Side-chain recognition between a minibinder and a primase-helicase zinc-binding domain protein

The target is a protein from Enterobacterales that contains a primase-helicase zinc-binding domain, and the sequence used here may represent just one domain of it. Its partner is a minibinder of 64 residues.

Target sequence: MRNIDLIRQVISASENNWPHVLGCLNINVPDSPRRHAPCPACGGKDRFRFDDNGRGSFICNQCGAGDGLDLIKRVNNCDTTEAALLAADVLGIDYRTTETPKATSQKREQL

Starting binder sequence: PIHIEIYNPNIEVTYYEEDGVIIFKGFDKKEEMIEFTEYVDIDEKNLILEWEKDGIIVARAIIN

Backbone model:
Amino acid sequence: MRNIDLIRQVISASENNWPHVLGCLNINVPDSPRRHAPCPACGGKDRFRFDDNGRGSFICNQCGAGDGLDLIKRVNNCDTTEAALLAADVLGIDYRTTETPKATSQKREQL
Amino acid sequence: PIHIEIYNPNIEVTYYEEDGVIIFKGFDKKEEMIEFTEYVDIDEKNLILEWEKDGIIVARAIIN
């Protein structure tokens, strides 16, 4: 299976479910975007905000912004493929045998 | 080559390659949040990506 297929499956399966996925990976996030917390990646005090917006969106004023896969990457010091594999394991995705077409949701192709 | 067009001045788009994938990120400077993330296969050619906020296109990427 191509890396893009794995990533797209993980993103789709994690939509509106990021606190659960992150929690299973021992990454604890605040339950409100109005709460500032220690950053789970760098440990900085009160510099982490977790909006979610269904994407796991966050910002740390030291580490920068990202979404759920980025948080997994930063906490585990891994690349996107490794982060996606960690999430896939939580979600029960069988990535070895599954092929997914290109994502077409909010994107378009030009010929 | 990848060309980025920005239609909302609060949006910054960055991208990088990793493991056969190109990852695009759109950061909203005003809201201080990631507005969009896009993943494409590095072998994909002749592609236009458009990103929206509140129904309005804020940026696009042209991949040749």
């Amino acid at each position: 299976m191509r890396n893009i297929d794995l990533i797209r499956q993980v993103i789709s399966a994690s939509e509106n479910n990021w606190p659960h996925v992150l929690g299973c990976l021992n990454i604890n996030v605040p339950d409100s975007p109005r709460r500032h917390a220690p950053c789970p990646a760098c440990g900085g005090k009160d510099r982490f905000r977790f909006d979610d917006n269904g994407r796991g969106s966050f910002i740390c004023n030291q580490c920068g912004a990202g979404d759920g896969l980025d948080l997994i990457k930063r906490v585990n010091n891994c690349d996107t493929t490794e982060a996606a594999l960690l999430a896939a394991d939580v979600l029960g995705i069988d990535y070895r045998t599954t092929e997914t077409p290109k994502a077409t949701s909010q994107k378009r192709e030009q010929l | 080559p990848i060309h980025i067009e920005i239609y909302n001045p609060n949006i910054e788009v960055t991208y990088y390659e990793e493991d056969g994938v190109i990852i695009f990120k759109g950061f909203d400077k005003k809201e201080e949040m990631i507005e969009f993330t896009e993943y494409v296969d590095i072998d994909e050619k002749n592609l236009i990506l458009e990103w929206e906020k509140d129904g309005i296109i804020v940026a696009r990427a042209i991949i040749n």

The site mixes nonpolar patches with charged groups. The target's helices supply a hydrophobic surface made of Ile4, Ile7, Ile11 and Leu69, along with the charges of Asp70 and Lys73. Its strands supply a smaller nonpolar patch at Ile59, Ala65 and Gly66, as well as a segment near the end of the chain that includes Arg108 and Gln110.

The binder meets this site mainly with its beta strands. Each round introduces one or more mutations into the parent sequence, meaning the best design so far. All structures and binding changes described here are predictions of a computational model, not experimental observations.

In round 1, Phe27Glu is predicted to make binding much weaker. Phe27, on the binder's third strand, rests against the target's Ile59 and Ala65, whereas the glutamate variant has no reliable docked arrangement. A carboxylate is costly to strip of water, and this nonpolar patch probably offers it nothing in return.

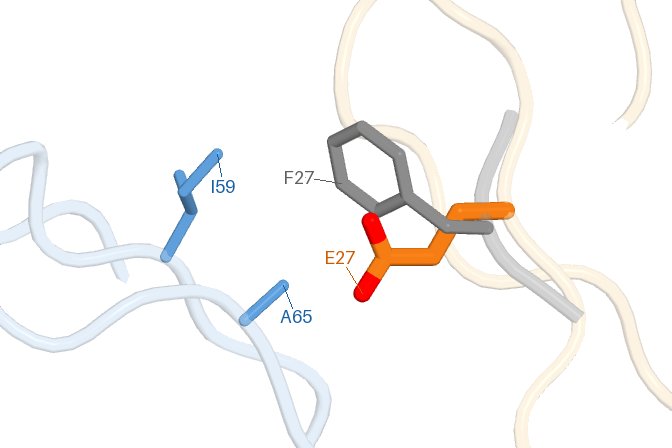
Phe27Glu is overlaid on the earlier pose, with the old side chain in gray, the new one in orange, and target Ile59 and Ala65 in blue. Only one of the repeated predictions is pictured each time, with dashes for its possible hydrogen bonds; some don't hold up in repeat predictions, and the text doesn't count them.

If the binder undergoes Val21Ile + Ile48Glu, as in round 2, its complex with the target is expected to form about as readily. Val21, on the third strand, touches target Asn3, Ile4 and Ile7, but isoleucine keeps only Ile4. On the fifth strand, position 48 gives up its packing against target Gln110. A new salt bridge from binder Glu44 to target Arg8 may offset these losses. The parent sequence stays unchanged.

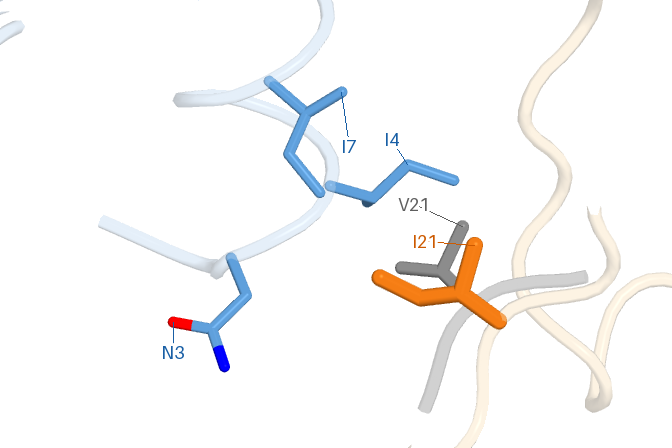
Val21Ile is shown with target Asn3, Ile4 and Ile7.

Against the target, the Glu31Asp variant of round 3 is predicted to perform far worse than the parent sequence. The backbone of this loop residue hydrogen bonds to target Arg49, and with aspartate there the binder cannot be placed with confidence. The charge is conserved and the bond does not involve the side chain, so the contacts leave the size of the loss unexplained.

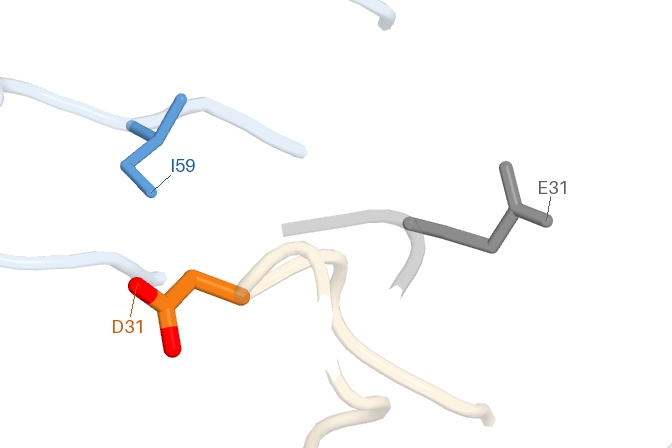
Glu31Asp is overlaid on the earlier pose, with target Ile59 drawn.

In round 4, Glu31Ile + Glu50Leu, when placed in the parent sequence, shifts computed binding unfavorably. Position 31 loses its backbone bond to target Arg49, and position 50, on the fifth strand, loses a salt bridge to target Arg108. Neither nonpolar replacement finds a lasting partner, and binder Met33 takes over from Phe27 against target Ile59. Either mutation could be responsible.

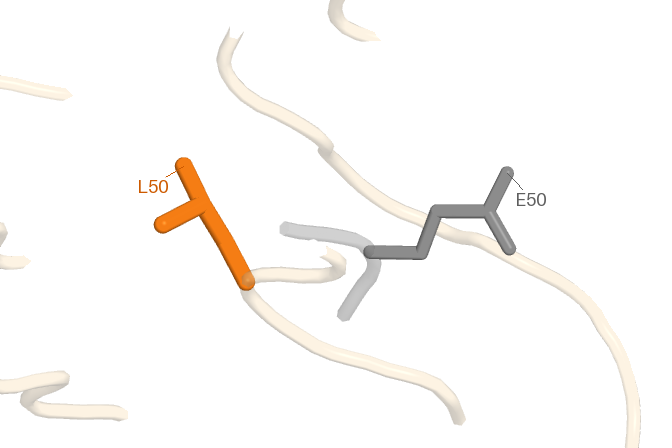
Glu50Leu is shown with the old binder overlaid on the new pose and no target residue near enough to draw.

In round 5, Lys25Arg + Met33Tyr + Thr37Met leaves predicted binding about unchanged. On the third strand, arginine preserves the salt bridge from position 25 to target Asp70, but lies near the like charges of target Lys73 and Arg74. On the fourth strand, position 33 remains marginal, while position 37 exchanges a hydrogen bond to target Asp67 for packing against it. The binder shifts with no evident net gain, and the mutations are not kept.

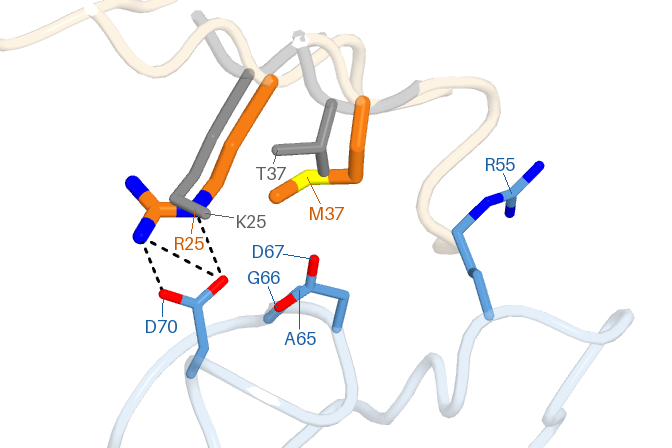
Lys25Arg and Thr37Met are shown with target Arg55, Ala65, Gly66, Asp67 and Asp70.

Against the parent sequence, Tyr39Arg + Ile48Leu in round 6 is predicted to lose heavily on binding. Tyr39, on the fourth strand, lies against target Ile7, Ile11 and Leu69, and Ile48 touches target Gln110. The variant has no dependable binding geometry. Placing a charge on the hydrophobic helical surface is the likelier cause, since position 48 accepts a more drastic change in round 2, although neither mutation is tested alone.

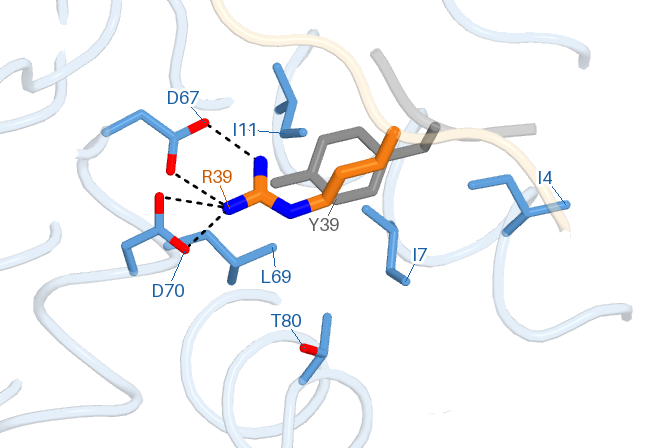
Tyr39Arg is shown with target Ile4, Ile7, Ile11, Asp67, Leu69, Asp70 and Thr80.

In round 7, Tyr16His + Trp51Glu makes modelled binding no different to speak of. Tyr16, on the second strand, hydrogen bonds to target Lys73, which the shorter histidine only grazes. Position 51, on the fifth strand, has no stable contact in either form. The binder shifts and brings its Ile23 against target Thr80, perhaps compensating for the lost bond. The parent sequence is retained.

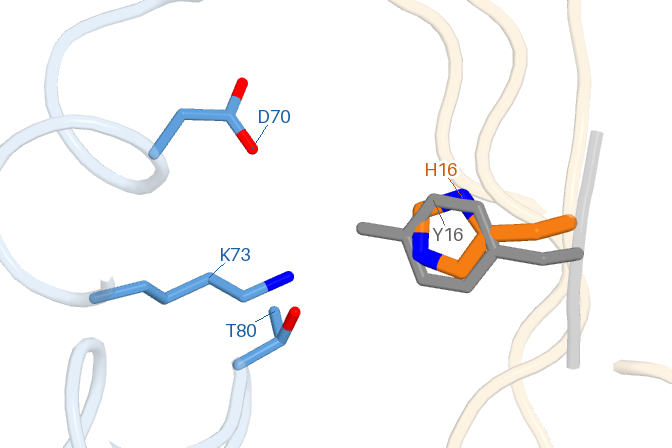
Tyr16His is shown with target Asp70, Lys73 and Thr80.

If the binder undergoes Lys25Ile, as in round 8, its complex is expected to form far less readily. Isoleucine cannot replace the salt bridge to target Asp70, and no trustworthy pose emerges. Together with the tolerance of arginine in round 5, this suggests that position 25 needs a positive charge on a long side chain.

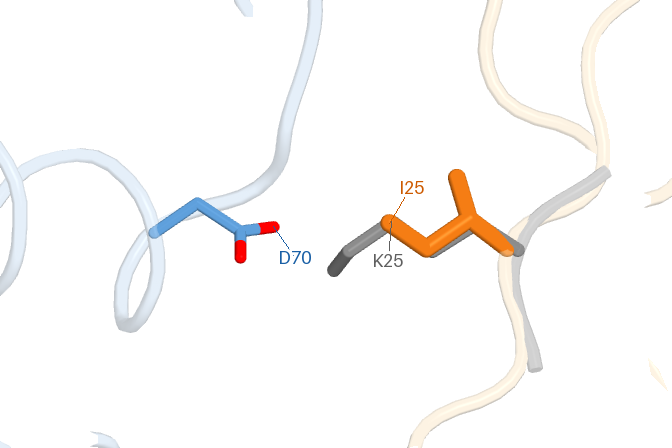
Lys25Ile is overlaid on the earlier pose beside target Asp70.

The Glu35Asp + Glu44Asp variant of round 9 is predicted to perform on par with the parent sequence. Position 35, on the fourth strand, goes from brushing target Arg55 to making a backbone hydrogen bond with it, while loop position 44 has no persistent partner before or after. Shortening these acids seems to matter little here, and neither mutation is carried forward.

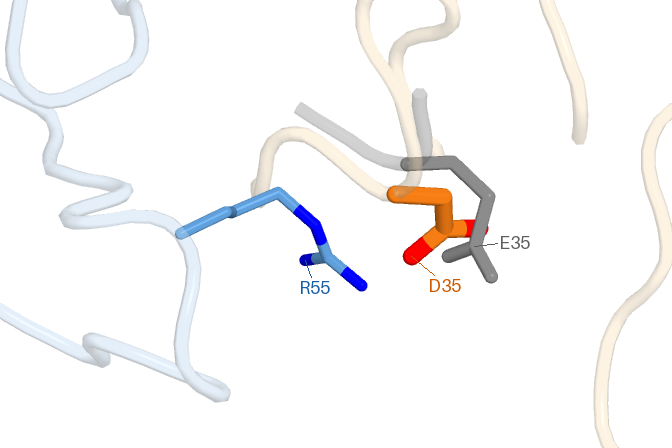
Glu35Asp is shown with target Arg55.

In round 10, Met33Lys + Thr37Ile, when placed in the parent sequence, shifts predicted binding favorably. Ile37 gives up threonine's hydrogen bond to target Asp67 and packs against both Gly66 and Asp67. Isoleucine keeps the beta branching that suits a strand while adding nonpolar surface, which may fit well over a glycine. Binder Lys25 gains a hydrogen bond to the backbone of target Ala65, although Glu31 loses its bond to target Arg49. Lys33 only skims target Asp51 and Asn53, but could add some attraction to the aspartate. The credit cannot be divided, and both mutations enter the parent sequence.

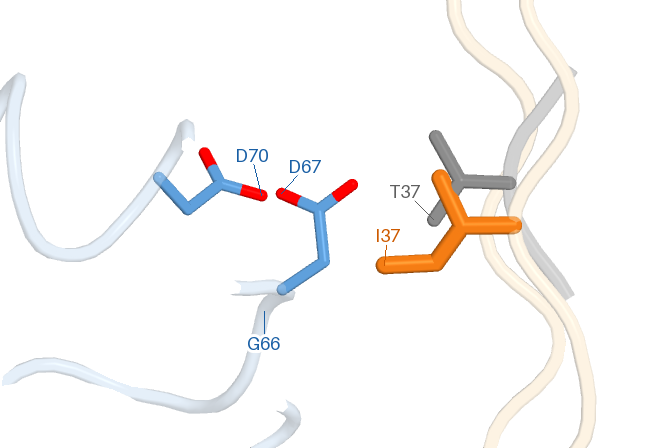
Thr37Ile is shown with target Gly66, Asp67 and Asp70.

In round 11, Glu18Asp strengthens computed binding to the target. This second-strand residue keeps its salt bridge to target Lys73 and its hydrogen bonds to Thr80, and still lies against the like-charged Asp79. It now packs against target Thr80 too, so the shorter side chain may hold the same polar network more compactly. Farther away, binder Ile37 and Glu38 gain hydrogen bonds to target Thr104 and Ser105, while Val21 leaves target Asn3 and Ile4. The mutation is carried forward.

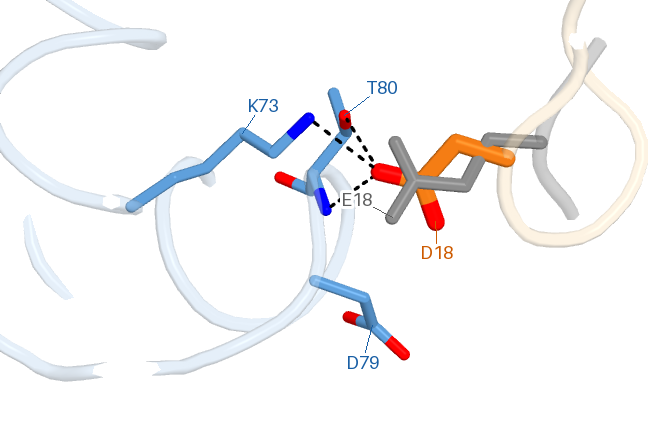
Glu18Asp is shown with target Lys73, Asp79 and Thr80.

Against the parent sequence, Glu5Tyr + Asp19Asn + Glu35Gln in round 12 likely wins on predicted binding. The binder's loop residue Asp19 hydrogen bonds to target Asn3 and Thr81 but sits near the negative Asp79. Asparagine trades those bonds for one to Asp79 itself, plausibly turning a repulsion into an attraction. Tyr5, on the first strand, has no steady contact, and Gln35 loses a backbone bond to target Arg55. Elsewhere, binder Glu38, Glu44 and Trp51 gain contacts with target Arg108, Arg8 and Gln106, respectively. Each mutation removes a negative charge and none is isolated. All three join the parent sequence.

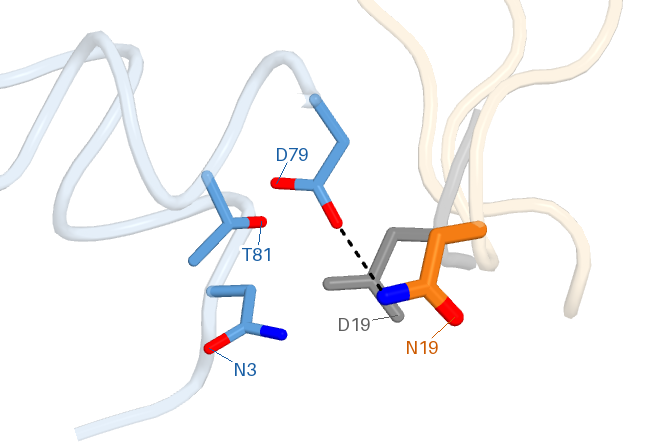
Asp19Asn is shown with target Asn3, Asp79 and Thr81.

In round 13, Tyr39Trp is predicted to make binding much weaker. Tryptophan touches the same target residues as tyrosine, namely Ile7, Ile11, Asp67, Leu69 and Thr80, and also hydrogen bonds to Asp67. However, the backbone bond to target Arg8 disappears, and binder Phe27 comes away from target Ala65. The larger ring may disturb the seating of the binder's sheet, although the similar contacts only partly explain so large a loss.

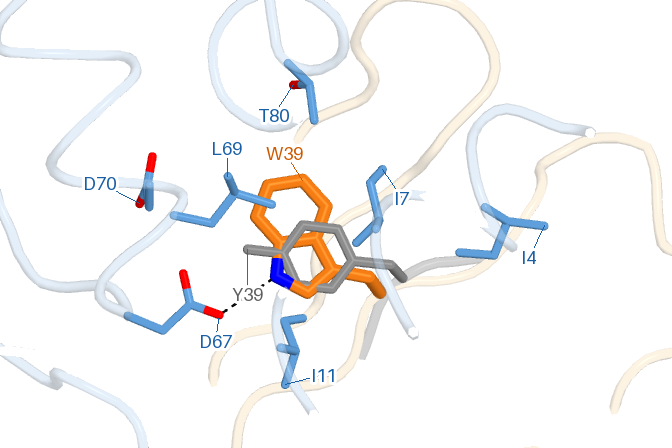
Tyr39Trp is shown with target Ile4, Ile7, Ile11, Asp67, Leu69, Asp70 and Thr80.

If the binder undergoes Ile23Gln + Lys25Trp, as in round 14, its complex is expected to form much less readily. On the third strand, position 23 goes from faint contact with target Thr80 to a hydrogen bond with Asp70. Trp25 leans on target Ala65 but forfeits lysine's salt bridge to Asp70 and its bond to the Ala65 backbone. The binder shifts, and its Phe27 and Ile37 lose target Ala65 and Gly66. A neutral hydrogen bond appears to be a poor substitute for the charge pair, consistent with round 8.

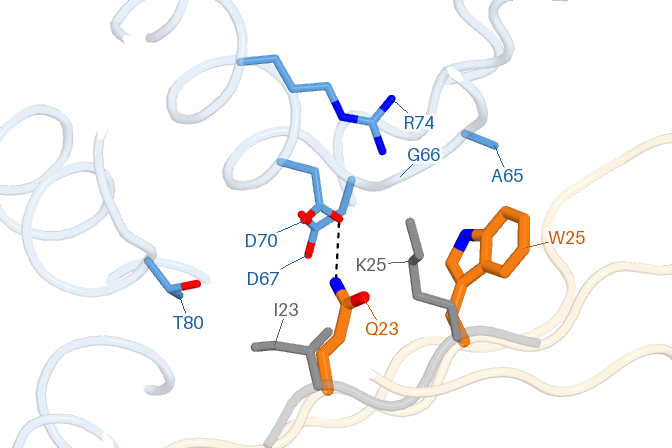
Lys25Trp and Ile23Gln are shown with target Ala65, Gly66, Asp67, Asp70, Arg74 and Thr80.

Against the target, the Tyr39Ile variant of round 15 is predicted to perform far worse than the parent sequence. In a shifted pose, isoleucine keeps the backbone bond to target Arg8 and touches Ile4 and Ile7, but no longer reaches Ile11, Asp67, Leu69 or Thr80. Hydrophobicity alone seems insufficient. Taken with the arginine and tryptophan variants, this points to a site that suits tyrosine's particular size, flat ring and polar tip.

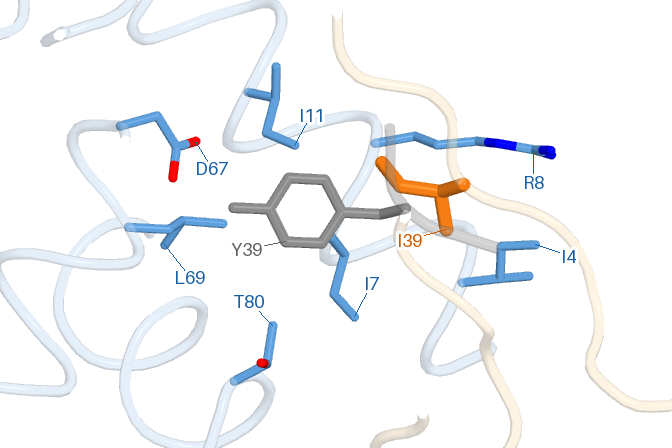
Tyr39Ile is shown with target Ile4, Ile7, Arg8, Ile11, Asp67, Leu69 and Thr80.

In round 16, Ile37Leu + Lys45Leu, when placed in the parent sequence, shifts modelled binding unfavorably. Leu37 keeps contact with target Asp67 but misses Gly66, as methionine does in round 5. Loop position 45 loses its backbone bond to target Gln110, and binder Glu38 and Leu49 disengage from target Arg108. The cost may come from the altered branching at position 37, from a looser hold on the target's terminal segment, or from both.

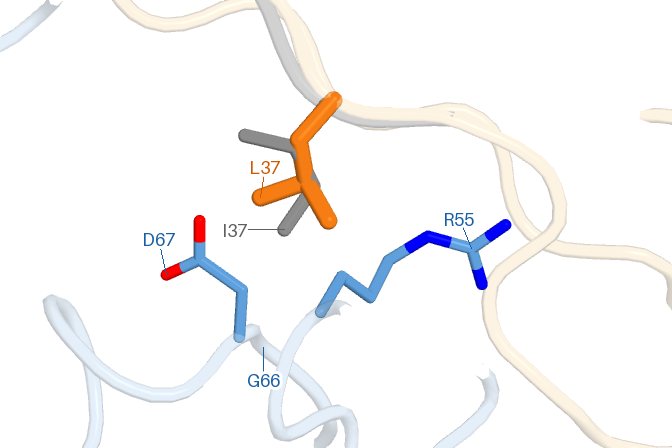
Ile37Leu is shown with target Arg55, Gly66 and Asp67.

In round 17, Glu38Ile weakens predicted binding to the target. Glu38, on the fourth strand, lies along target Arg108 and forms a salt bridge with it, whereas isoleucine finds no regular partner. The binder shifts, its Glu44 loses salt bridges to target Arg8 and Arg108, and its Asn46 loses backbone pairing with target Leu111. A new salt bridge from binder Asp41 to target Arg2 apparently falls short of compensating.

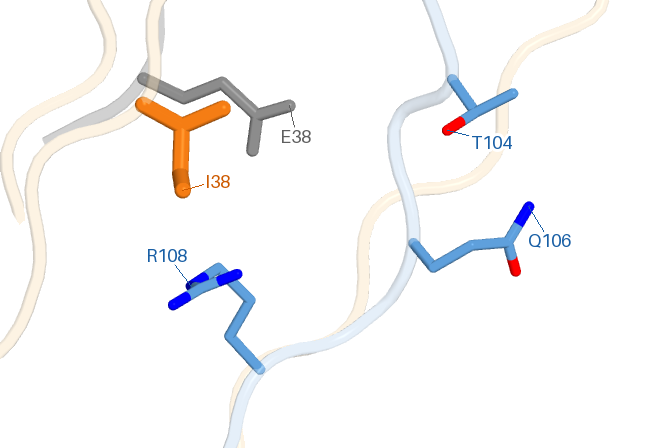
Glu38Ile is shown with target Thr104, Gln106 and Arg108.

The best design overall is the parent sequence established in round 12. It carries Glu5Tyr + Glu18Asp + Asp19Asn + Met33Lys + Glu35Gln + Thr37Ile, and is predicted to bind far better than the starting design, with a confidently modelled interface.

Final binder sequence: PIHIYIYNPNIEVTYYEDNGVIIFKGFDKKEEKIQFIEYVDIDEKNLILEWEKDGIIVARAIIN

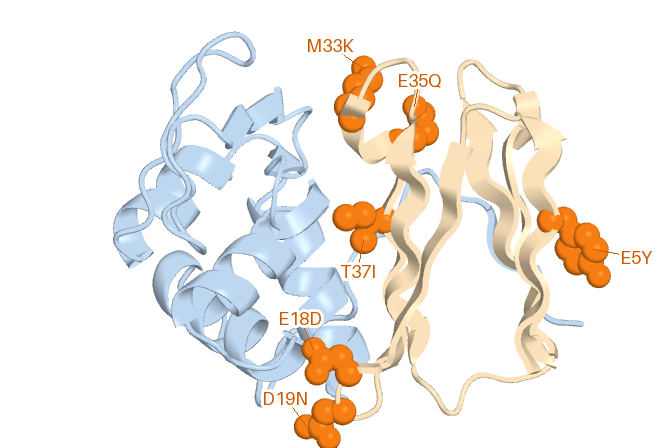
The final complex is shown with the target in pale blue, the binder in pale orange, and the side chains that differ from the start as orange spheres.

The predictions favor a binder that covers both nonpolar patches with aromatic rings: tyrosine at position 39 against target Ile7, Ile11 and Leu69, and phenylalanine at 27 against target Ile59 and Ala65. They also favor a positive side chain at binder position 25 for target Asp70, aspartate at 18 for target Lys73 and Thr80, and glutamate at 38 for target Arg108. Isoleucine at 37 over target Gly66 and a neutral amide at 19 beside target Asp79 look helpful, though the evidence comes from combined mutations. In the final model, binder Asn46, Ile48 and Glu50 also pair backbone to backbone with the target's terminal strand.

The same predictions argue against putting a charge on either nonpolar patch, replacing binder Tyr39 with a bulkier ring or a smaller aliphatic group, or exchanging binder Lys25 or Glu38 for a hydrophobic residue. They also favor leaving binder Glu31 in place, even though its contacts do not reveal why.